# Editing a minibinder against 1,4-dihydroxy-2-naphthoyl-CoA hydrolase

The starting design is a 78-residue minibinder that lays its second strand alongside a strand of its target, 1,4-dihydroxy-2-naphthoyl-CoA hydrolase from Synechococcus sp. All structures and outcomes here are computed, and none comes from a laboratory measurement.

Target sequence: MNAYPWLEIPRTVRFSDTDAAGVMHFQHLLGWCHQAWEDSLEQFGIPVGAVFPGGRSDQPSVALPIVHCHADFRAPMYVGDAAVIHLLPKRIDPGCFEVVSEISLNTQKVASGCLQHLAIDAVTRQRCSLPEPIERWIEASTLGQIQPL

Starting design: GEVSIHLELENELGEIIEIDLTFPDSFLSTDQKPDPSVNDPLLDENALVEIIFEKDGDVDVEVESEIHDYTVDLEISN

The predicted pose of the binder on its target:
Amino acid sequence: MNAYPWLEIPRTVRFSDTDAAGVMHFQHLLGWCHQAWEDSLEQFGIPVGAVFPGGRSDQPSVALPIVHCHADFRAPMYVGDAAVIHLLPKRIDPGCFEVVSEISLNTQKVASGCLQHLAIDAVTRQRCSLPEPIERWIEASTLGQIQPL
Amino acid sequence: GEVSIHLELENELGEIIEIDLTFPDSFLSTDQKPDPSVNDPLLDENALVEIIFEKDGDVDVEVESEIHDYTVDLEISN
Repeated sequence: MNAYPWLEIPRTVRFSDTDAAGVMHFQHLLGWCHQAWEDSLEQFGIPVGAVFPGGRSDQPSVALPIVHCHADFRAPMYVGDAAVIHLLPKRIDPGCFEVVSEISLNTQKVASGCLQHLAIDAVTRQRCSLPEPIERWIEASTLGQIQPL
Repeated sequence: GEVSIHLELENELGEIIEIDLTFPDSFLSTDQKPDPSVNDPLLDENALVEIIFEKDGDVDVEVESEIHDYTVDLEISN
């Protein structure tokens, strides 16, 4: 039994992800990382409208723009490959966090990505604290990584 | 070998977004056609970044935003 099922996101490489040779465009990797984070929040029980703007409901008061991202590509992925994305979220400070995504085929790591998010007031764009649902998600996702003082 | 790409995107407010990509040289030697567009809103909620790899090794970067003007500083290393 996986104690953290919201941190393992399966994803199959689709034809729309690939070039003419059937190899996944590496530009899609960061999008996969973001989408896996969205899926993880939903599996954890956080509604999309609580975090992300542009839906059919009122806008969230806190925005979480990306301020840094990186990706490391180790092996190609092909259409039909069944990847598993393992998420490793980490608080950086009270208003900033990152999510590392490790992407594997048959338990072999083929790529990784990292998206770093900053919390800002959606109107004034001034720095603020993380929204409470995000804080709950990070804490629940890092319990095994917390070291006592 | 490996190829590294570093982008710095700065808007009119002085806010900076950094993007770092690293991949093997072999990814550039395949018969990949240029990627005409990737609709992937990675940088902020209102910006779209497109990175285009040409067969001759050139890299082109386009940034679209509805509310900000971005300038791009691109650095590539082998």

Binder Glu18, Asp20 and Thr22 form backbone hydrogen bonds along target Val67, Cys69, Ala71 and Phe73. Binder Phe23, Phe27 and Phe53 gather around target Phe26, while binder Glu15 forms a salt bridge with target Arg125. Each mutant is made from and compared with the current lead, initially this design.

## 1. Glu45 to Asn

Binder Glu45 sits in a loop without steady target contact. What happens when it becomes a shorter, neutral Asn?

Prediction: The modelled interaction is about the same, and the edit is dropped. The pose shifts, but Asn45 also finds no steady partner.

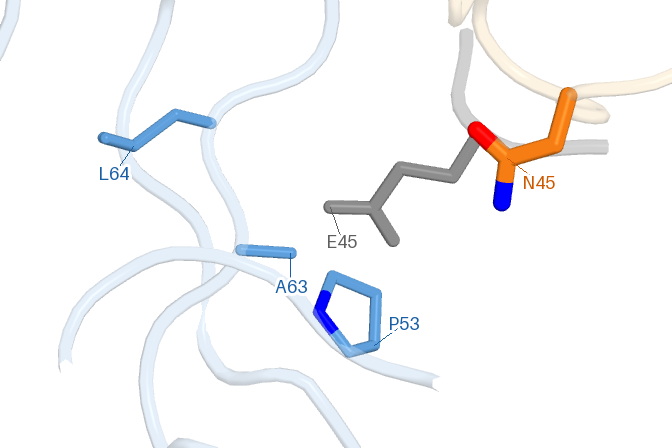
Glu45 (gray) to Asn (orange), with target Pro53, Ala63 and Leu64 (blue). Throughout, dashed lines are the polar contacts of just the one model drawn; the text follows the consensus of the predictions, so the two can differ.

## 2. Asp20 to His

Besides pairing through its backbone, binder Asp20 hydrogen-bonds to target His68 and touches His70. How does His compare?

Prediction: Predicted binding hardly changes, so Asp stays. In a shifted pose, His20 keeps the backbone bonds, while binder Glu18 takes over the bond to target His68, perhaps compensating.

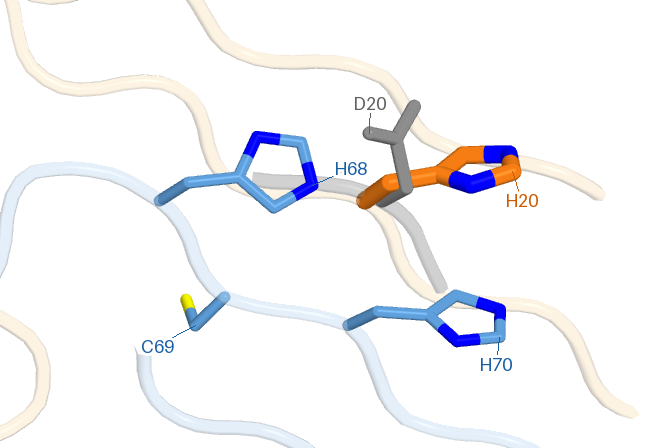
Asp20 to His, with target His68, Cys69 and His70.

## 3. Asp31 to Leu and Pro36 to Glu

Neither binder loop residue steadily touches the target. What follows from replacing both?

Prediction: The calculation strongly disfavors the pair, which is discarded. No reliable pose emerges, so contacts cannot explain the result, though losing proline might loosen the loop.

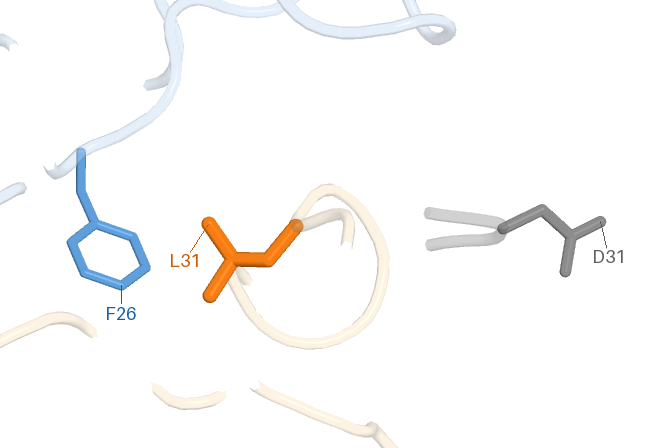
Asp31 to Leu, with target Phe26 and the old binder overlaid on the new pose.

## 4. Asp40 to Ile

Binder Asp40, in the third strand, has no steady target partner. What does a hydrophobic Ile do here?

Prediction: Predicted binding is stronger, and this mutant becomes the current lead. The pose shifts and Ile40 meets target Leu30, plausibly a better neighbor for a hydrocarbon than for a charge. Binder Leu43 and Asp44 also reach target His34 and Pro65, respectively.

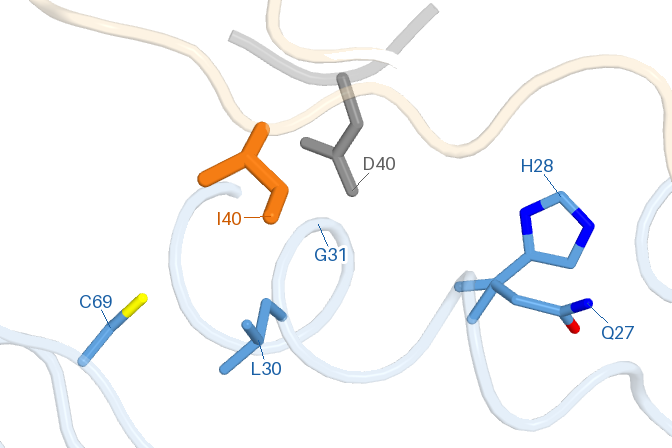
Asp40 to Ile, with target Gln27, Leu30 and Cys69.

## 5. Asp20 to Ser

What if binder Asp20, hydrogen-bonded to target His68, shrinks to Ser?

Prediction: The calculation has no clear preference, and Asp remains. Ser20 loses that bond but preserves the strand pairing, suggesting that the backbone matters most here.

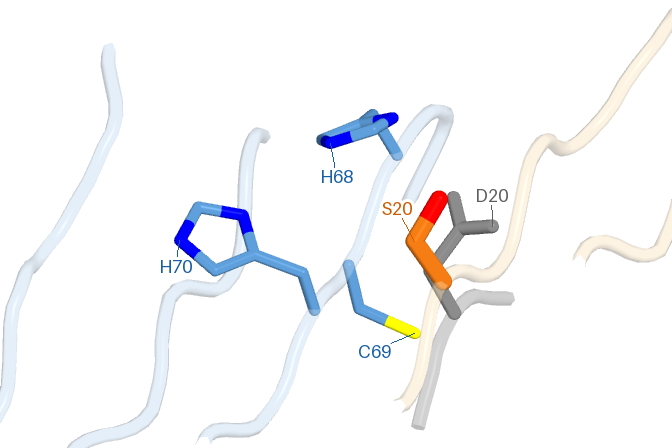
Asp20 to Ser, with target His68, Cys69 and His70.

## 6. Phe23 to Glu

Binder Phe23, in the second strand, rests against target Phe26. How does an acidic side chain fare?

Prediction: Modelled binding stays about level, and the edit is left behind. Glu23 touches target Phe26 and Phe73, so an aromatic ring seems dispensable here.

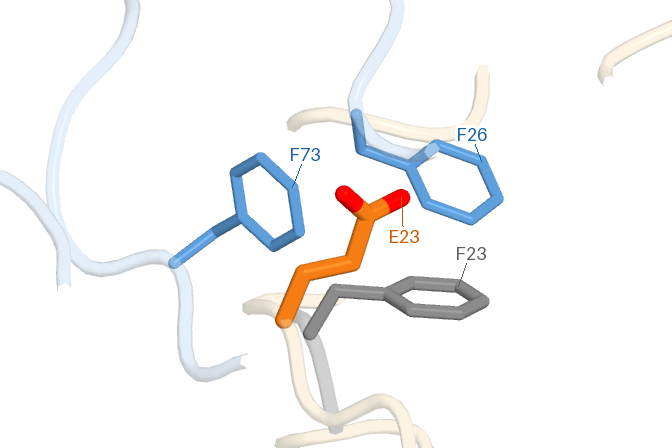
Phe23 to Glu, with target Phe26 and Phe73.

## 7. Thr22 to Ile and Gln32 to Phe

In the current lead, binder Thr22 pairs with target Ala71, while loop residue Gln32 has no steady contact. What if both become hydrophobic?

Prediction: The modelled interaction gets stronger, and both edits are carried forward. Ile22 adds a backbone bond to target Phe73, and Phe32 grazes target Asp19 and Ala20. Longer strand pairing may help, but neither edit is tested alone.

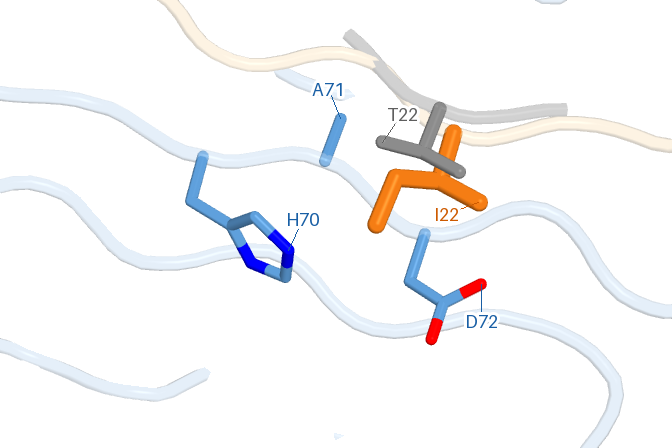
Thr22 to Ile, with target His70, Ala71 and Asp72.

## 8. Phe27 to Tyr and Leu43 to Lys

In the binder's loops, Phe27 touches target Phe26, Phe73, Ala75 and Pro76, and Leu43 touches target Phe52 and Leu64. How do more polar replacements compare?

Prediction: Predicted binding is weaker, so neither is kept. Tyr27 hydrogen-bonds to the backbone of target Ala75, while Lys43 lies against target Pro65, near Arg125. Charge repulsion could contribute, as could the new hydroxyl.

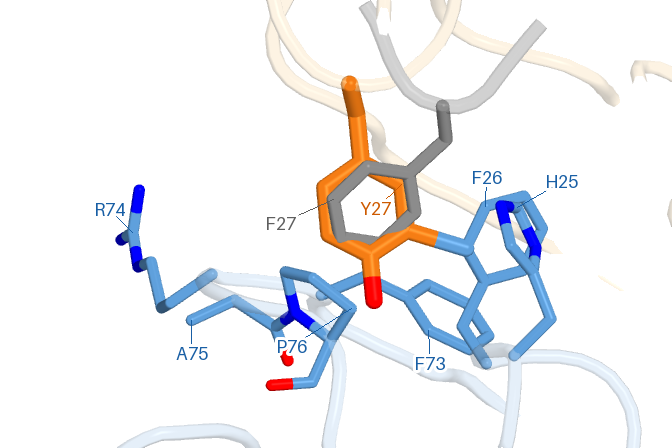
Phe27 to Tyr, with target Phe26, Phe73, Ala75 and Pro76.

## 9. Pro24 to Trp

Binder Pro24, in the second strand, only brushes target Phe73 and Arg74. What does Trp change?

Prediction: This edit is disfavored by the calculation and dropped. Trp24 gains a backbone bond to target Phe73 and leans on Arg74, which loses its salt bridge to binder Glu2. Binder Phe27 also leaves target Phe26, and these losses may outweigh the gains.

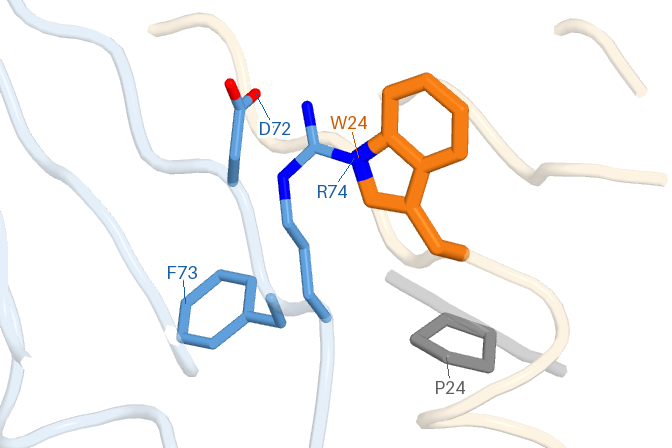
Pro24 to Trp, with target Asp72, Phe73 and Arg74.

## 10. Glu45 to Asn

Binder Glu45 still lacks a steady target contact. What does Asn do in the current lead?

Prediction: Predicted binding is much stronger, making this the current lead. In a shifted pose, Asn45 nestles against target Pro65 and Ile66 and hydrogen-bonds to the Ile66 backbone. Binder Val38 and Asn39 also engage target Gln27. An amide can donate a hydrogen bond where a carboxylate cannot, but since this edit was neutral in mutant 1, its benefit apparently depends on the edits kept since.

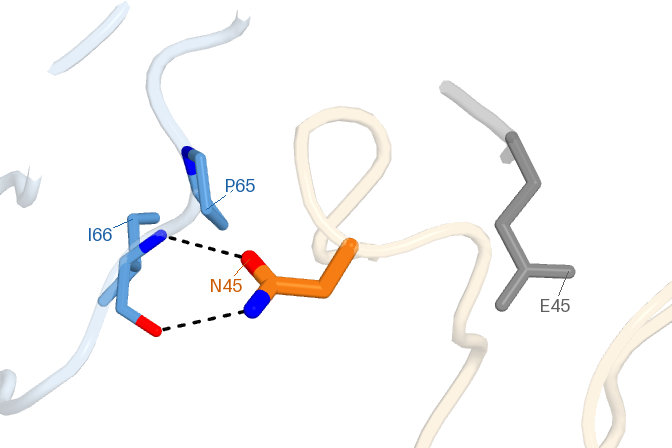
Glu45 to Asn, with target Pro65 and Ile66 and the old binder overlaid on the new pose.

## 11. Ile16 to Trp

Binder Ile16, in the second strand, lightly touches target Ile66 and Val67. What comes of enlarging it?

Prediction: The modelled interaction gets much weaker, and Ile stays. Trp16 merely grazes target Val67, while binder Asn39 and Asp44 lose their hydrogen bonds to the target. The bulk may disturb how the binder sits.

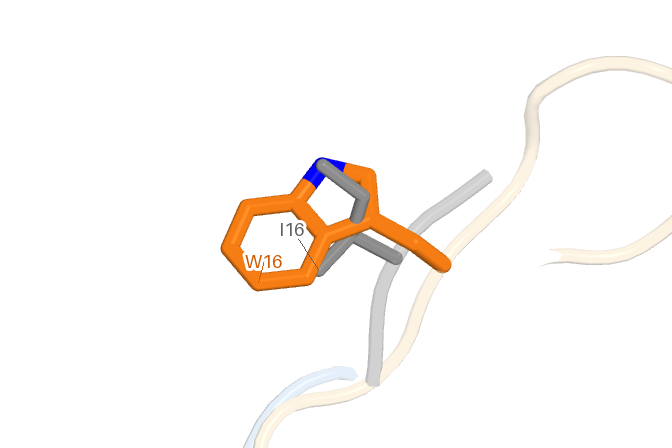
Ile16 to Trp, with no target residue near enough to draw.

## 12. Phe27 to Tyr

Binder Phe27 now lies against target Phe26 and Phe73. What does adding a hydroxyl do by itself?

Prediction: The mutant is heavily disfavored by the calculation and set aside. Tyr27 bonds to the backbone of target Ala75, the pose shifts, and binder positions 23, 27 and 38 lose target Phe26. The hydroxyl's need for a partner may reposition the loop.

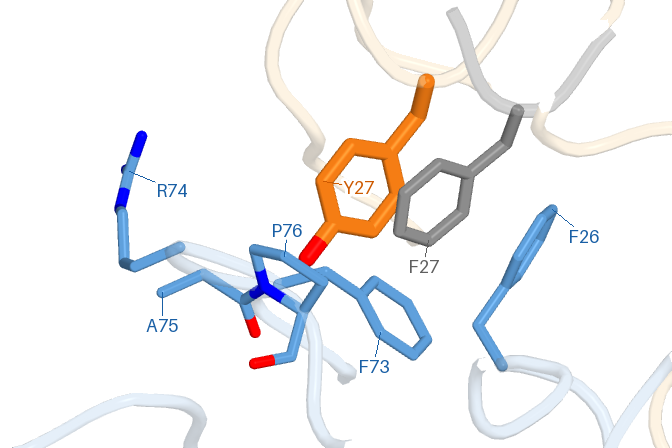
Phe27 to Tyr, with target Phe26, Phe73 and Ala75.

## 13. Phe27 to Tyr and Thr30 to Lys

Binder Phe27 contacts the same target rings, while its loop neighbor Thr30 has no steady partner. How do these edits act together?

Prediction: Modelled binding weakens, and both are dropped. Tyr27 retains both rings and adds target Pro76, and Lys30 skims target Val23. Binder Val38 and Asn39 lose target Gln27, a possible cost that cannot be assigned to either edit.

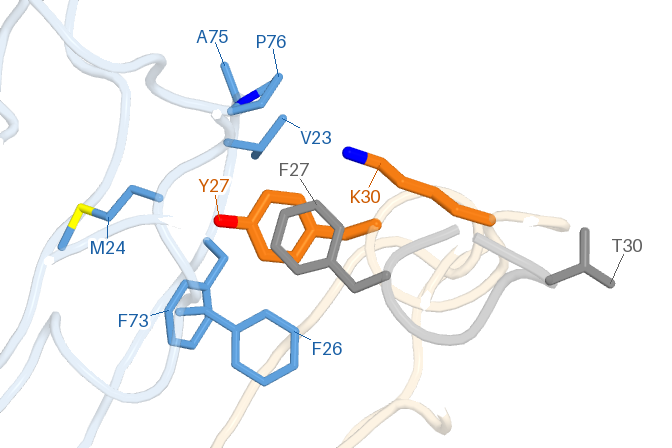
Phe27 to Tyr and Thr30 to Lys, with target Val23, Phe26, Phe73 and Pro76.

## 14. Phe27 to Trp

How does a larger ring system compare with binder Phe27 against target Phe26 and Phe73?

Prediction: Little changes in predicted binding, so Phe remains. Trp27 keeps both contacts and adds target His25, suggesting that tyrosine's difficulty is its hydroxyl rather than its size.

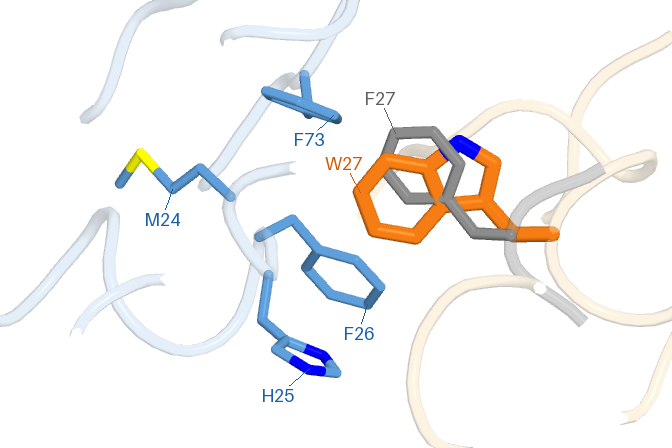
Phe27 to Trp, with target His25, Phe26 and Phe73.

## 15. Ile17 to Trp and Asn39 to Tyr

Binder Ile17 brushes target Ile66 and Val67, and the backbone of binder Asn39 bonds to target Gln27. What if both strand residues become aromatic?

Prediction: Predicted binding is far weaker, and the pair is rejected. Crowding is possible, but there is no dependable pose to explain the result.

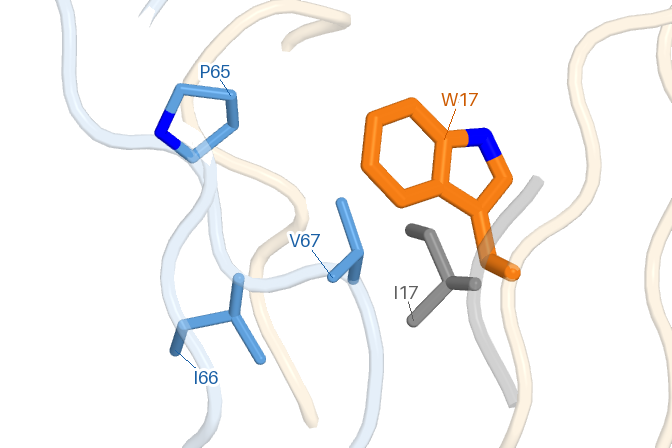
Ile17 to Trp, with target Pro65, Ile66 and Val67.

## 16. Asn45 to Tyr

Binder Asn45 touches target Pro65 and bonds to the Ile66 backbone. How does Tyr fare there?

Prediction: The modelled interaction weakens sharply, so Asn stays. Tyr45 instead touches target Pro53 and bonds to the Leu64 backbone, probably being too long for the site Asn occupies.

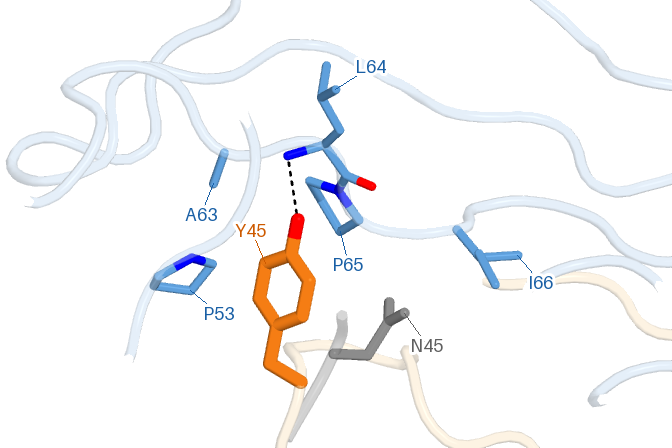
Asn45 to Tyr, with target Pro53, Leu64, Pro65 and Ile66.

## 17. Val3 to Gln

Binder Val3, in the first strand, makes no steady target contact. Does a polar replacement matter?

Prediction: The calculation rates the two about equally, and Val is retained. Gln3 has no steady contact either, which likely explains the indifference.

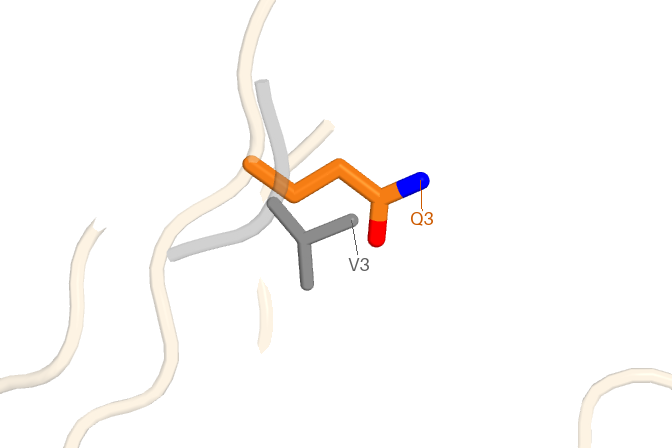
Val3 to Gln, with no target residue near enough to draw.

## 18. Leu21 to Met and Phe32 to Thr

Binder Leu21, in the second strand, grazes target Phe26, Leu30 and Ala71, while binder Phe32 rests on target Asp19. What does replacing both do?

Prediction: Predicted binding is similar, and the current lead stands. Met21 settles against target Phe26 and Phe73 while Thr32 loses contact, so a gain may offset a loss.

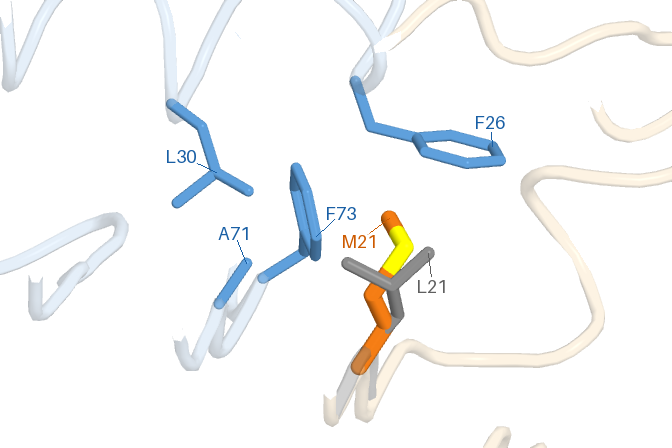
Leu21 to Met, with target Phe26, Leu30, Ala71 and Phe73.

## The final design

Mutant 10 is the best overall, with much stronger predicted binding than the start. It carries Thr22 to Ile, Gln32 to Phe, Asp40 to Ile and Glu45 to Asn.

Final sequence: GEVSIHLELENELGEIIEIDLIFPDSFLSTDFKPDPSVNIPLLDNNALVEIIFEKDGDVDVEVESEIHDYTVDLEISN

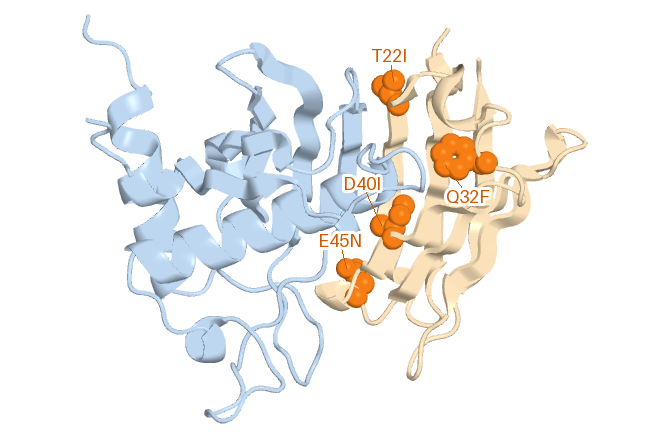
The final complex, with the target pale blue, the binder pale orange and the changed side chains as orange spheres.

## What this target wants

The predictions favor a binder strand whose positions 18, 20 and 22 pair with the target backbone from Val67 to Phe73, with binder Glu15 beside target Arg125. Side-chain identity seems less important at binder positions 20 and 23.

They also favor Phe or Trp at binder position 27, against target Phe26 and Phe73, and a compact Asn at 45, against target Pro65 and Ile66. That Asn helps in a binder already carrying hydrophobic Ile22, Phe32 and Ile40, although Ile40 has no steady target contact in the final pose. Binder Val38, Asn39 and Asp44 extend the interface to target Phe26, Gln27 and His34.

The calculation disfavors Tyr at binder positions 27 and 45 and Trp at 16 and 24, even where these make a new hydrogen bond. It also argues against combining Leu31 with Glu36, or Trp17 with Tyr39, in the binder.